The target is a lipocalin-like domain-containing protein from Saprospiraceae.

Target sequence: MNKSIYLFLFMLIGASCKKDTLINNSLIKGKWMVTEAHRDGKKTKMMSGAYFYFDDSIISTNYMGADNQFYYYIDKNNIFEKTHNELLFQTLLDKEQNLIFETKIQNVPFTLKLKKE

Starting nanobody, numbered sequentially rather than by an antibody scheme: QVQLQESGGGLVQPGGSLRLSCAASGSIFGIAFMGWYRQAPGKQREQVATINIFGDTDYADSVKGRFTISRDNAKNTVYLQMNSLKPEDTAVYYCNALYFTPRGKLDESWGQGTQVTVSS

This is the structural model for those sequences.
């Protein structure tokens, strides 16, 4: 089941990623402020005031407290937690250079729009 | 996993008040967001009130000025004070929490719901 869902989503996203901007560690490093969030296509304030911080190896967010951070890596514009290879977000850059994080929470689409500080 | 337990529902006359509580338990790190949703018979579940870790709130237009959400981080509990209740507020009220798992993934939990009935 998970492989079928992954293949379906990958084919849809993969078709858009052929020559698109690759998200890599250099591009993503720094502090990214959440400016919008959508849950099931509807705007939400769920992550208002959030930021994500990336250095070469660590991701953190103010929503988890100062001491909580994770090792990450990026593969084909997807951000993974490194120890368990947990998919955290699928990503893309939009035309205005916003970083878009996409995930599903209990099969409900959740999207964050982030702008570099 | 975070488990959510609602309480405080019941039957109340129009114009009355109720206070709902939702206590979160389990491995509780980074509960980013808690909220109340409601579902009346034959209708879709709708957001009522939400609160983030900084205390920022958001309310559905239909409840603004009558309902107040608050959060006690020491008790991992969210409250919904419901004043000036109307028959159209009748619904099952569900608590929801958005949190980061120990592996850094966003996930959510829902409570089982508590019935609020506003009737003469």
């Amino acid at each position: 089941m998970n492989k079928s869902i992954y293949l379906f989503l990958f084919m849809l996203i993969g078709a858009s990623c052929k020559k698109d901007t690759l998200i890599n560690n250099s591009l993503i490093k720094g502090k990214w402020m959440v400016t919008e969030a959508h849950r099931d296509g509807k705007k939400t304030k769920m992550m208002s005031g959030a930021y994500f911080y990336f250095d070469d190896s660590i991701i953190s967010t103010n929503y988890m407290g100062a001491d909580n951070q994770f090792y990450y890596y990026i593969d084909k514009n997807n951000i993974f937690e490194k120890t368990h290879n947990e998919l955290l977000f699928q990503t893309l850059l939009d035309k205005e250079q916003n970083l878009i994080f996409e995930t599903k929470i209990q099969n409900v689409p959740f999207t964050l729009k982030l702008k570099k500080e | 996993q975070v488990q959510l337990q609602e309480s405080g529902g019941g039957l109340v006359q129009p114009g009355g008040s109720l206070r709902l509580s939702c206590a979160a338990s389990g491995s509780i790190f980074g509960i980013a967001f808690m909220g109340w949703y409601r579902q009346a018979p034959g209708k879709q579940r709708e957001q009522v009130a939400t609160i983030n870790i900084f205390g920022d709130t958001d309310y559905a237009d239909s409840v603004k000025g009558r309902f107040t959400i608050s959060r006690d981080n020491a008790k991992n509990t969210v409250y919904l004070q419901m004043n000036s209740l109307k028959p159209e507020d009748t619904a099952v009220y569900y608590c929801n929490a958005l949190y980061f798992t120990p592996r850094g993934k966003l996930d959510e939990s829902w409570g089982q719901g508590t019935q609020v009935t506003v009737s003469s």

Every structure here, and every gain, loss or tie, is computed rather than measured.

## Design 1: F54H + G104W

With F54H + G104W, predicted affinity falls far below that of the starting nanobody, which remains the running best. In CDR2, H54 gives up phenylalanine's contacts with target G49 and Y63 for a hydrogen bond to N62. In CDR3, W104 lies against target M64, F70 and E81, where glycine hardly reached the surface. Either lost aromatic packing or added bulk could be responsible.

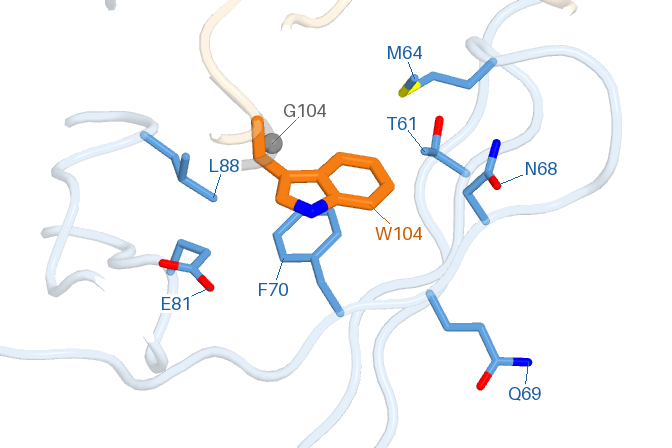
G104W is shown with target M64, F70 and E81, with the old side chain gray, the new one orange and target residues blue. The close-ups each come from a single predicted structure, whose polar contacts are dashed; the text goes by what most predictions agree on, which may be fewer bonds.

## Design 2: A32R

A32R, in CDR1, ranks far worse. The alanine rests against target Y63, whereas arginine hydrogen-bonds to the target backbone at M46, M47, S48 and N62. Meanwhile, binder I53 and F54 both lose Y63, suggesting that making room for the long side chain costs more than its hydrogen bonds return.

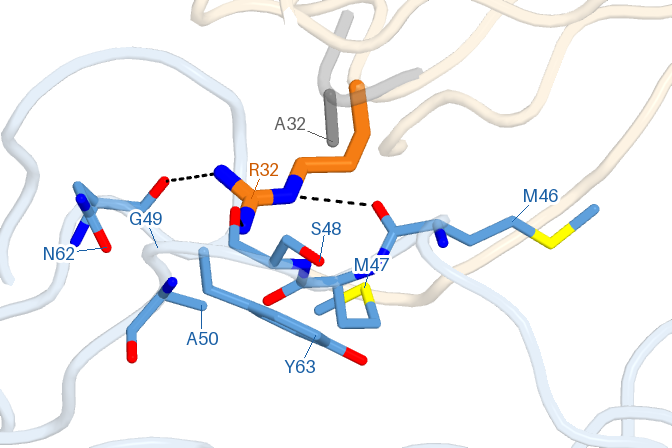
A32R is shown with target M46 through A50, N62 and Y63.

## Design 3: G30Y

G30Y leaves predicted affinity about the same and is not kept. This CDR1 glycine only grazes target Y63 and M64, and tyrosine makes fuller contact with M64. The hydrogen bond from binder framework Y37 to target R39 disappears, so these changes either cancel or matter little.

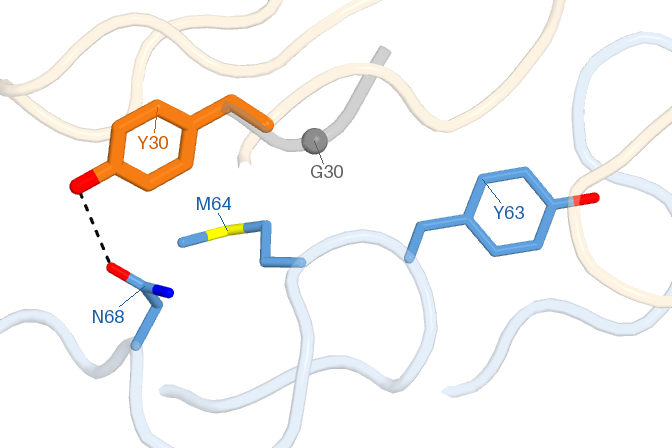
G30Y appears beside target Y63, M64 and N68.

## Design 4: F54Y + L106F

F54Y + L106F is predicted to diminish binding sharply. Y54 loses the close fit against target G49 and Y63. In CDR3, F106 keeps target I105 but trades F110 for M47, F52 and F89. The larger ring may seat the loop differently in this hydrophobic patch, though the two mutations cannot be separated here.

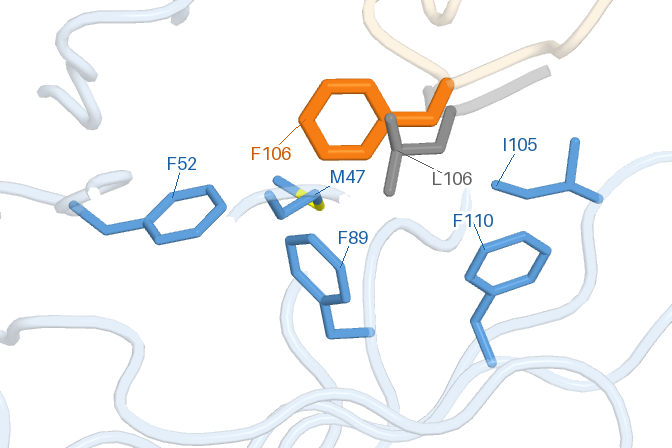
L106F is drawn among target M47, F52, F89, I105 and F110.

## Design 5: F33L

F33L, in CDR1, is expected to hurt. Leucine still touches target M46, as phenylalanine did, but binder I53 and F54 come away from target Y63, and binder F100 loses target F52. The penalty seems to come from these wider shifts, perhaps because a branched side chain fits differently from a flat ring.

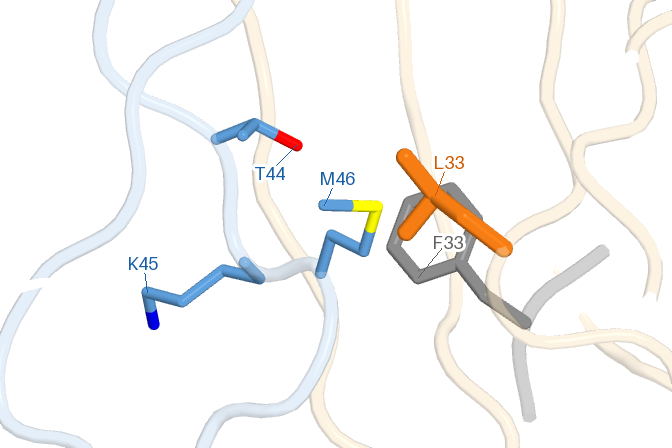
F33L is shown with target T44, K45 and M46.

## Design 6: I53F

The I53F design is predicted to bind worse. Isoleucine at this CDR2 position leans on target Y63, while phenylalanine meets G65 instead. A glycine offers much less hydrophobic surface than a tyrosine ring, which probably makes this a poor exchange.

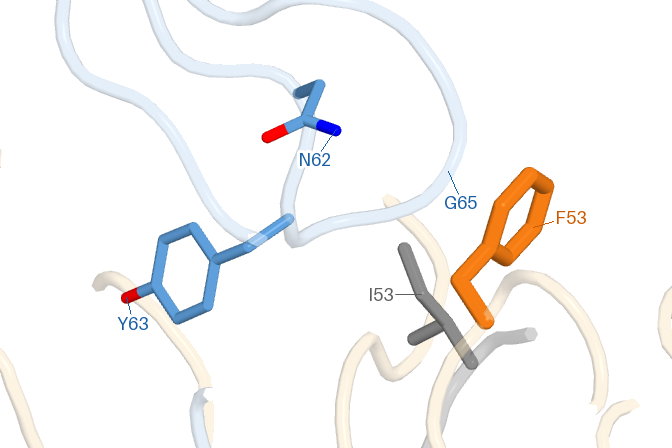
I53F appears with target N62, Y63 and G65.

## Design 7: G104N

Predicted affinity falls with G104N. Asparagine reaches target F70 and E81, adding contact where glycine had almost none, but binder F100 loses target F52 and T61, and binder I53 loses target Y63. Glycine's small size or backbone freedom may help the rest of CDR3 settle.

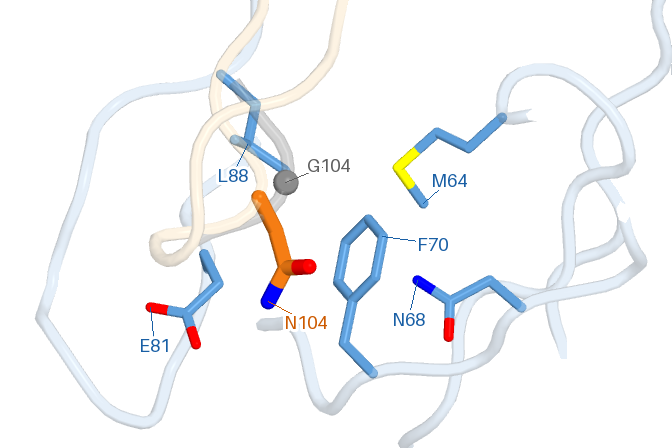
G104N is drawn near target F70, E81 and L88.

## Design 8: F33A

F33A ranks better and becomes the running best. Alanine still reaches target M46, so the ring is unnecessary for that contact, and the Y63 contacts lost with leucine survive. Binder Y37 loses its hydrogen bond to target R39, which appears dispensable. Relief of crowding is possible, but size alone cannot explain why leucine ranks below both phenylalanine and alanine.

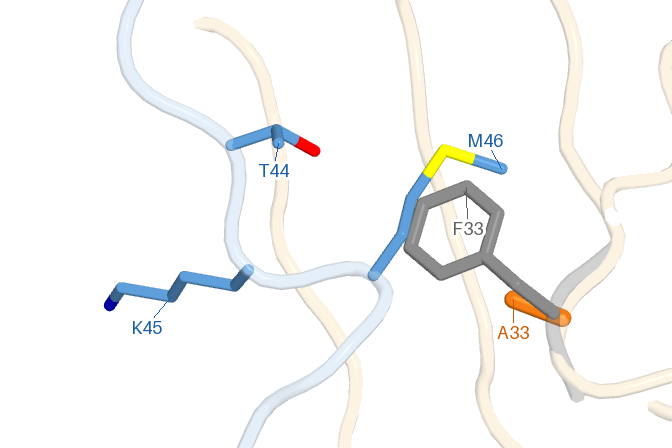
F33A is shown beside target T44, K45 and M46.

## Design 9: L98R

Added to F33A, L98R is expected to hurt badly. This CDR3 leucine sits among target M46, M47 and F110. Arginine keeps only M46 from that group and presses against target R39. Losing hydrophobic contact while bringing positive charges together is a likely explanation.

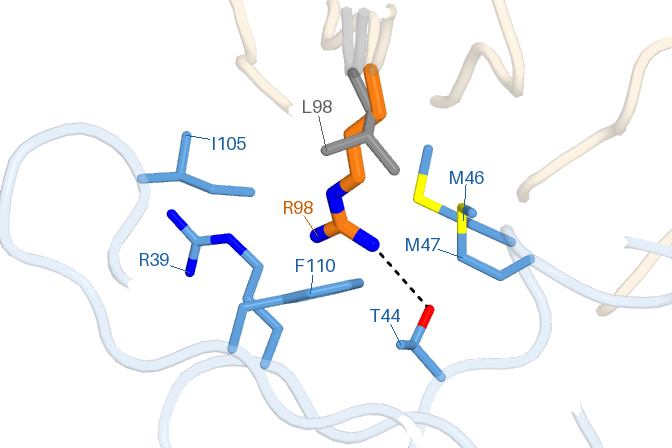
L98R appears among target R39, M46, M47 and F110.

## Design 10: L106A

Predicted affinity falls steeply with L106A. Alanine retains target I105 and picks up M64, but no longer reaches F110. Beyond CDR3, binder A32, N52 and I53 all lose target Y63. The leucine therefore seems both to fill a hydrophobic site and to help position the other loops.

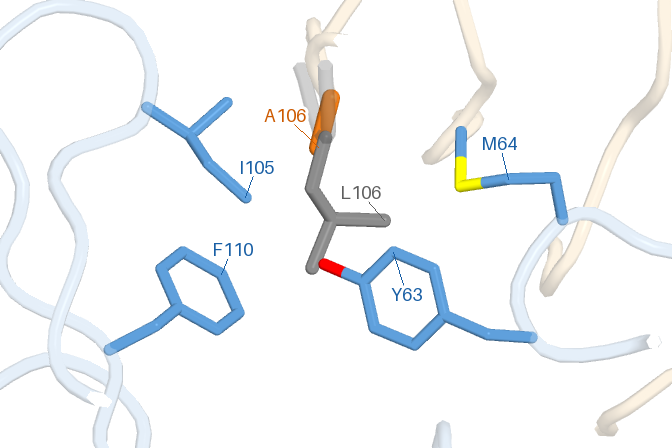
L106A is shown with target Y63, M64, I105 and F110.

## Design 11: G104K + E108T

G104K + E108T ranks about level with the running best and is not carried forward. Lysine extends to target M64, F70 and E81, where its charge should suit the glutamate. Further along CDR3, T108 loses the salt bridge to target R39 but keeps the backbone hydrogen bond to Q106, while binder Y37 and N96 now hydrogen-bond to R39. Both mutations may be harmless, or one may offset the other.

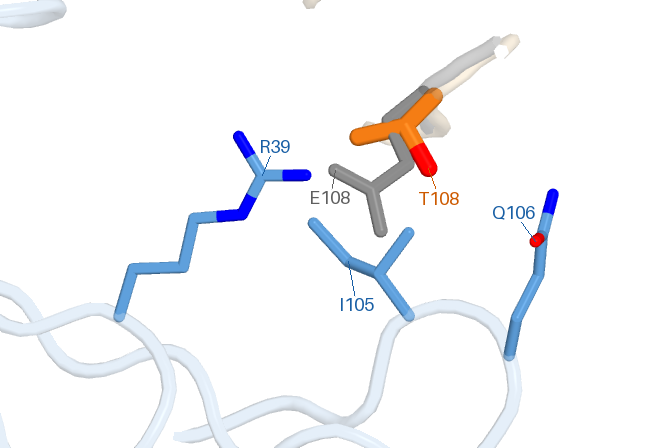
E108T is drawn with target R39, I105 and Q106.

## Design 12: I53S

I53S makes little difference to predicted binding, so isoleucine stays. Serine still touches target Y63, and binder F100 gains contact with that ring too. Taken with I53F, this suggests that staying against Y63 matters more than hydrophobic bulk at position 53.

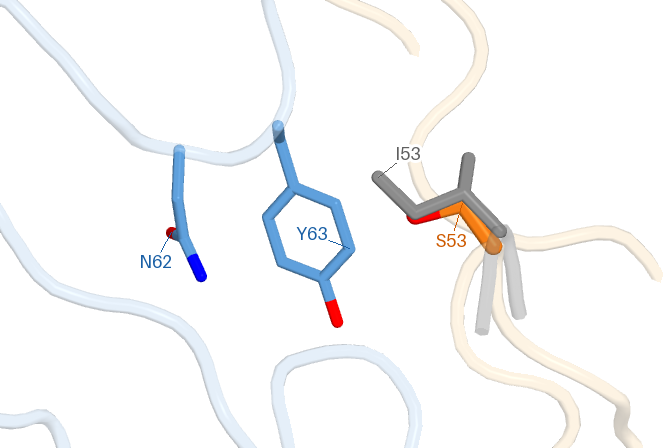
I53S appears beside target N62 and Y63.

## Design 13: T50M + F54Y

Predicted affinity holds steady with T50M + F54Y, and neither CDR2 mutation is kept. M50 adds target K45 to threonine's contact with M46. Y54 retains target G49 and Y63 and hydrogen-bonds to N62, with no net benefit from the pair. Tyrosine's fit here casts suspicion on L106F in design 4, although the backgrounds differ.

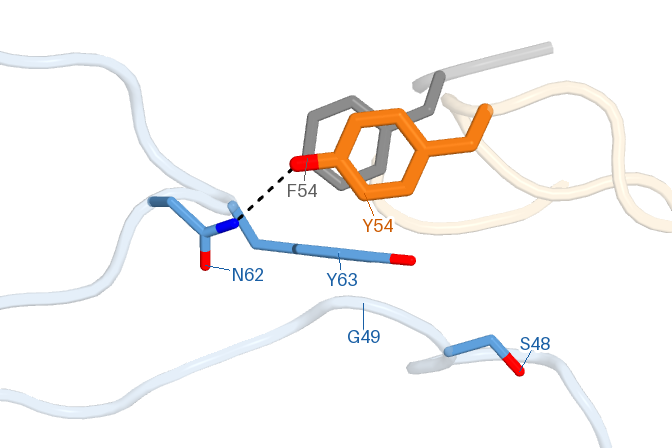
F54Y is shown with target S48, G49, N62 and Y63.

## Design 14: N52E

N52E is expected to be roughly neutral, leaving the running best unchanged. The CDR2 asparagine hydrogen-bonds to target Y63 and the backbone of S48. Glutamate loses the S48 bond but keeps the one to Y63 and lies against that residue, which may compensate.

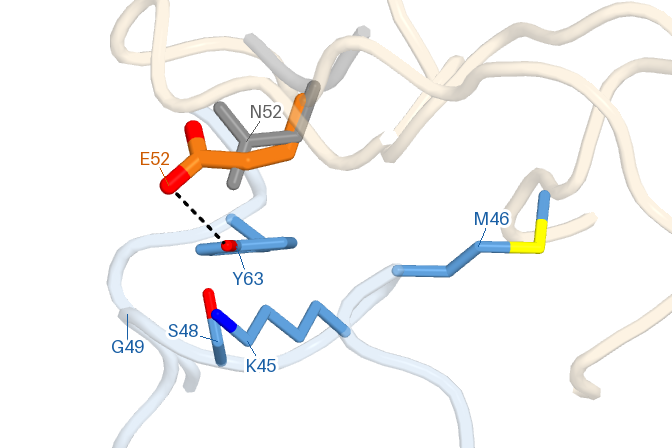
N52E is drawn near target K45, S48 and Y63.

## Design 15: G104E

G104E is predicted to bind far worse. Unlike glycine, glutamate presses against target M64 and F70, and its carboxylate ends up close to target E81. Charge repulsion probably adds to any cost of replacing glycine. That would fit the milder penalty with asparagine and the tie for the lysine-containing pair.

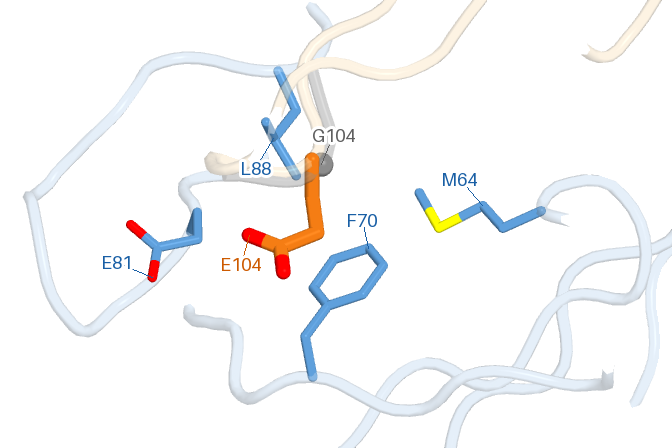
G104E appears with target M64, F70, E81 and L88.

## Design 16: N52L + L106M

N52L + L106M ranks worse. L52 touches target M46 and S48, but its side chain cannot make asparagine's hydrogen bonds. M106 keeps target I105 and exchanges F110 for F89. Either mutation could be at fault, though F110 is also lost with phenylalanine and alanine at binder position 106.

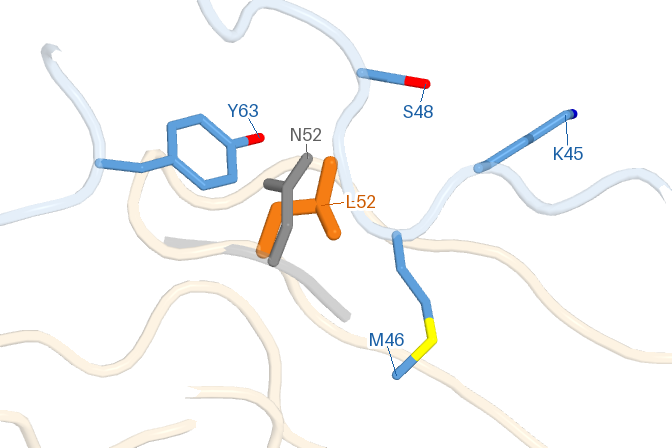
N52L is shown among target K45, M46, S48 and Y63.

## Design 17: D56V + T57L

D56V + T57L is predicted to boost binding, and both CDR2 mutations join F33A in the running best. Aspartate only brushed target S48, whereas valine nestles against S48 and K45, plausibly using the lysine's aliphatic stem. L57 just reaches target K45, where threonine had no steady contact.

New hydrogen bonds also run from binder N52 and D58 to the target K45 backbone, and from binder framework Q47 to target T44. CDR2 seems to sit more snugly on this target loop, but neither mutation can be credited alone.

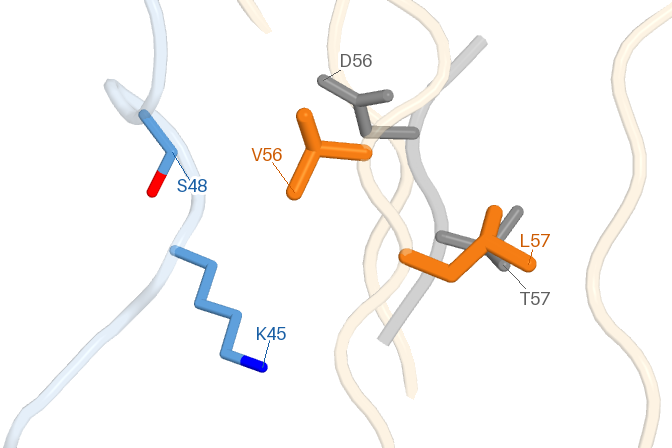
D56V + T57L is drawn with target K45 and S48.

## Design 18: T101V

On the new running best, T101V makes predicted affinity fall sharply. Neither side chain at this CDR3 position has steady contact with the target, so direct contacts do not explain it. Binder A32 and I53 lose target Y63, and binder L98 loses target M47. Since valine is nearly the same shape as threonine, the hydroxyl may be supporting the loop's conformation.

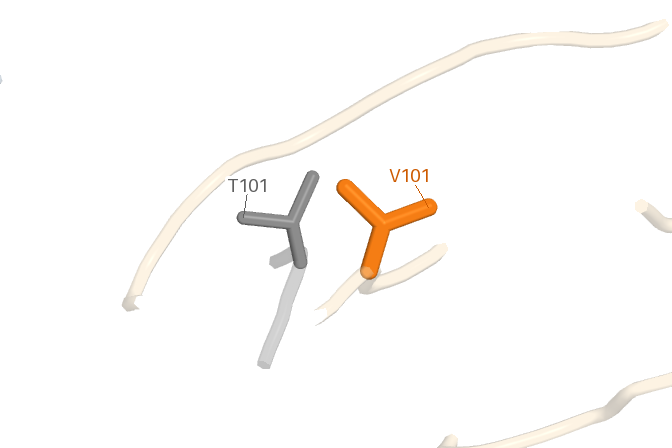
T101V is shown with no target residue close enough to be drawn.

## Design 19: F54L + D107N

F54L + D107N ranks about the same and is not adopted. Leucine keeps phenylalanine's contacts with target G49 and Y63 while losing N62, suggesting that an aromatic ring is optional here. In CDR3, residue 107 only skims target I105 and Q106, whether as aspartate or asparagine.

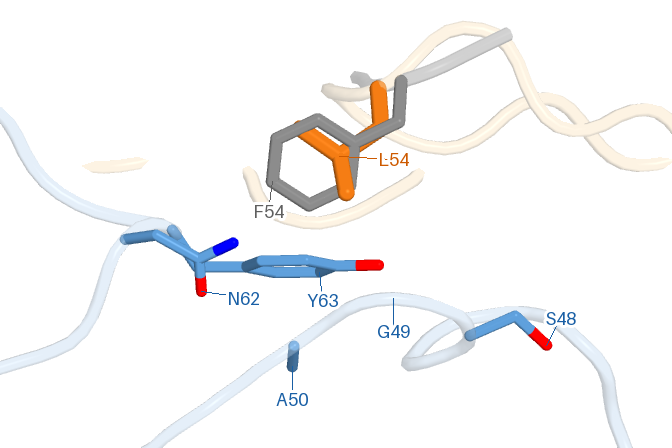
F54L appears with target G49, N62 and Y63.

## What the predictions favor

The best design overall is F33A + D56V + T57L. It ranks far better than the start, and its interface is predicted with confidence.

Final sequence: QVQLQESGGGLVQPGGSLRLSCAASGSIFGIAAMGWYRQAPGKQREQVATINIFGVLDYADSVKGRFTISRDNAKNTVYLQMNSLKPEDTAVYYCNALYFTPRGKLDESWGQGTQVTVSS

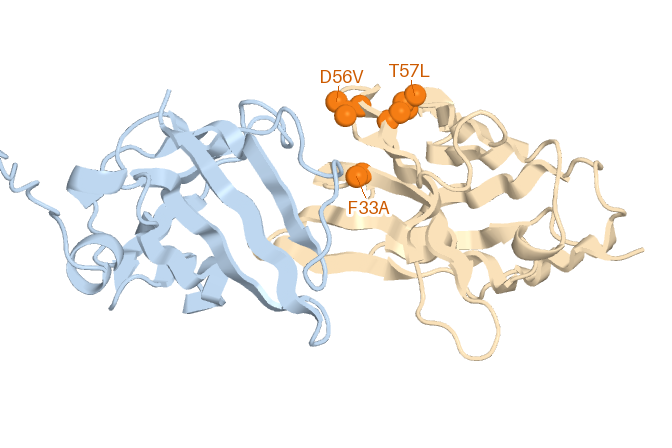
The whole final complex is shown with the target pale blue, the binder pale orange and the side chains of F33A + D56V + T57L as orange spheres.

The predictions favor a hydrophobic CDR3 core, with L98, F100 and L106 covering the target surface around M46, M47, F52, M64, I105 and F110. Leucine is the best residue tried at both 98 and 106. Around this core, binder R103 pairs with target E86 and binder E108 with target R39, although R103 is untested and the E108 salt bridge is lost in one design that ties. Glycine at 104 and threonine at 101 are worth keeping despite making little or no contact.

On the CDR1 and CDR2 side, the models favor holding target Y63 with a small residue at 32, a hydrogen-bonding one at 52, isoleucine or serine at 53, and an aromatic residue or leucine at 54. Every design that loses the contact between binder residue 53 and Y63 ranks worse. The predicted gains lie along target T44 to S48, with alanine at binder position 33 and the valine and leucine pair at 56 and 57.

The predictions argue against burying a positive charge beside target R39, placing a negative one beside target E81, or adding contacts at the expense of those with target Y63 and F110.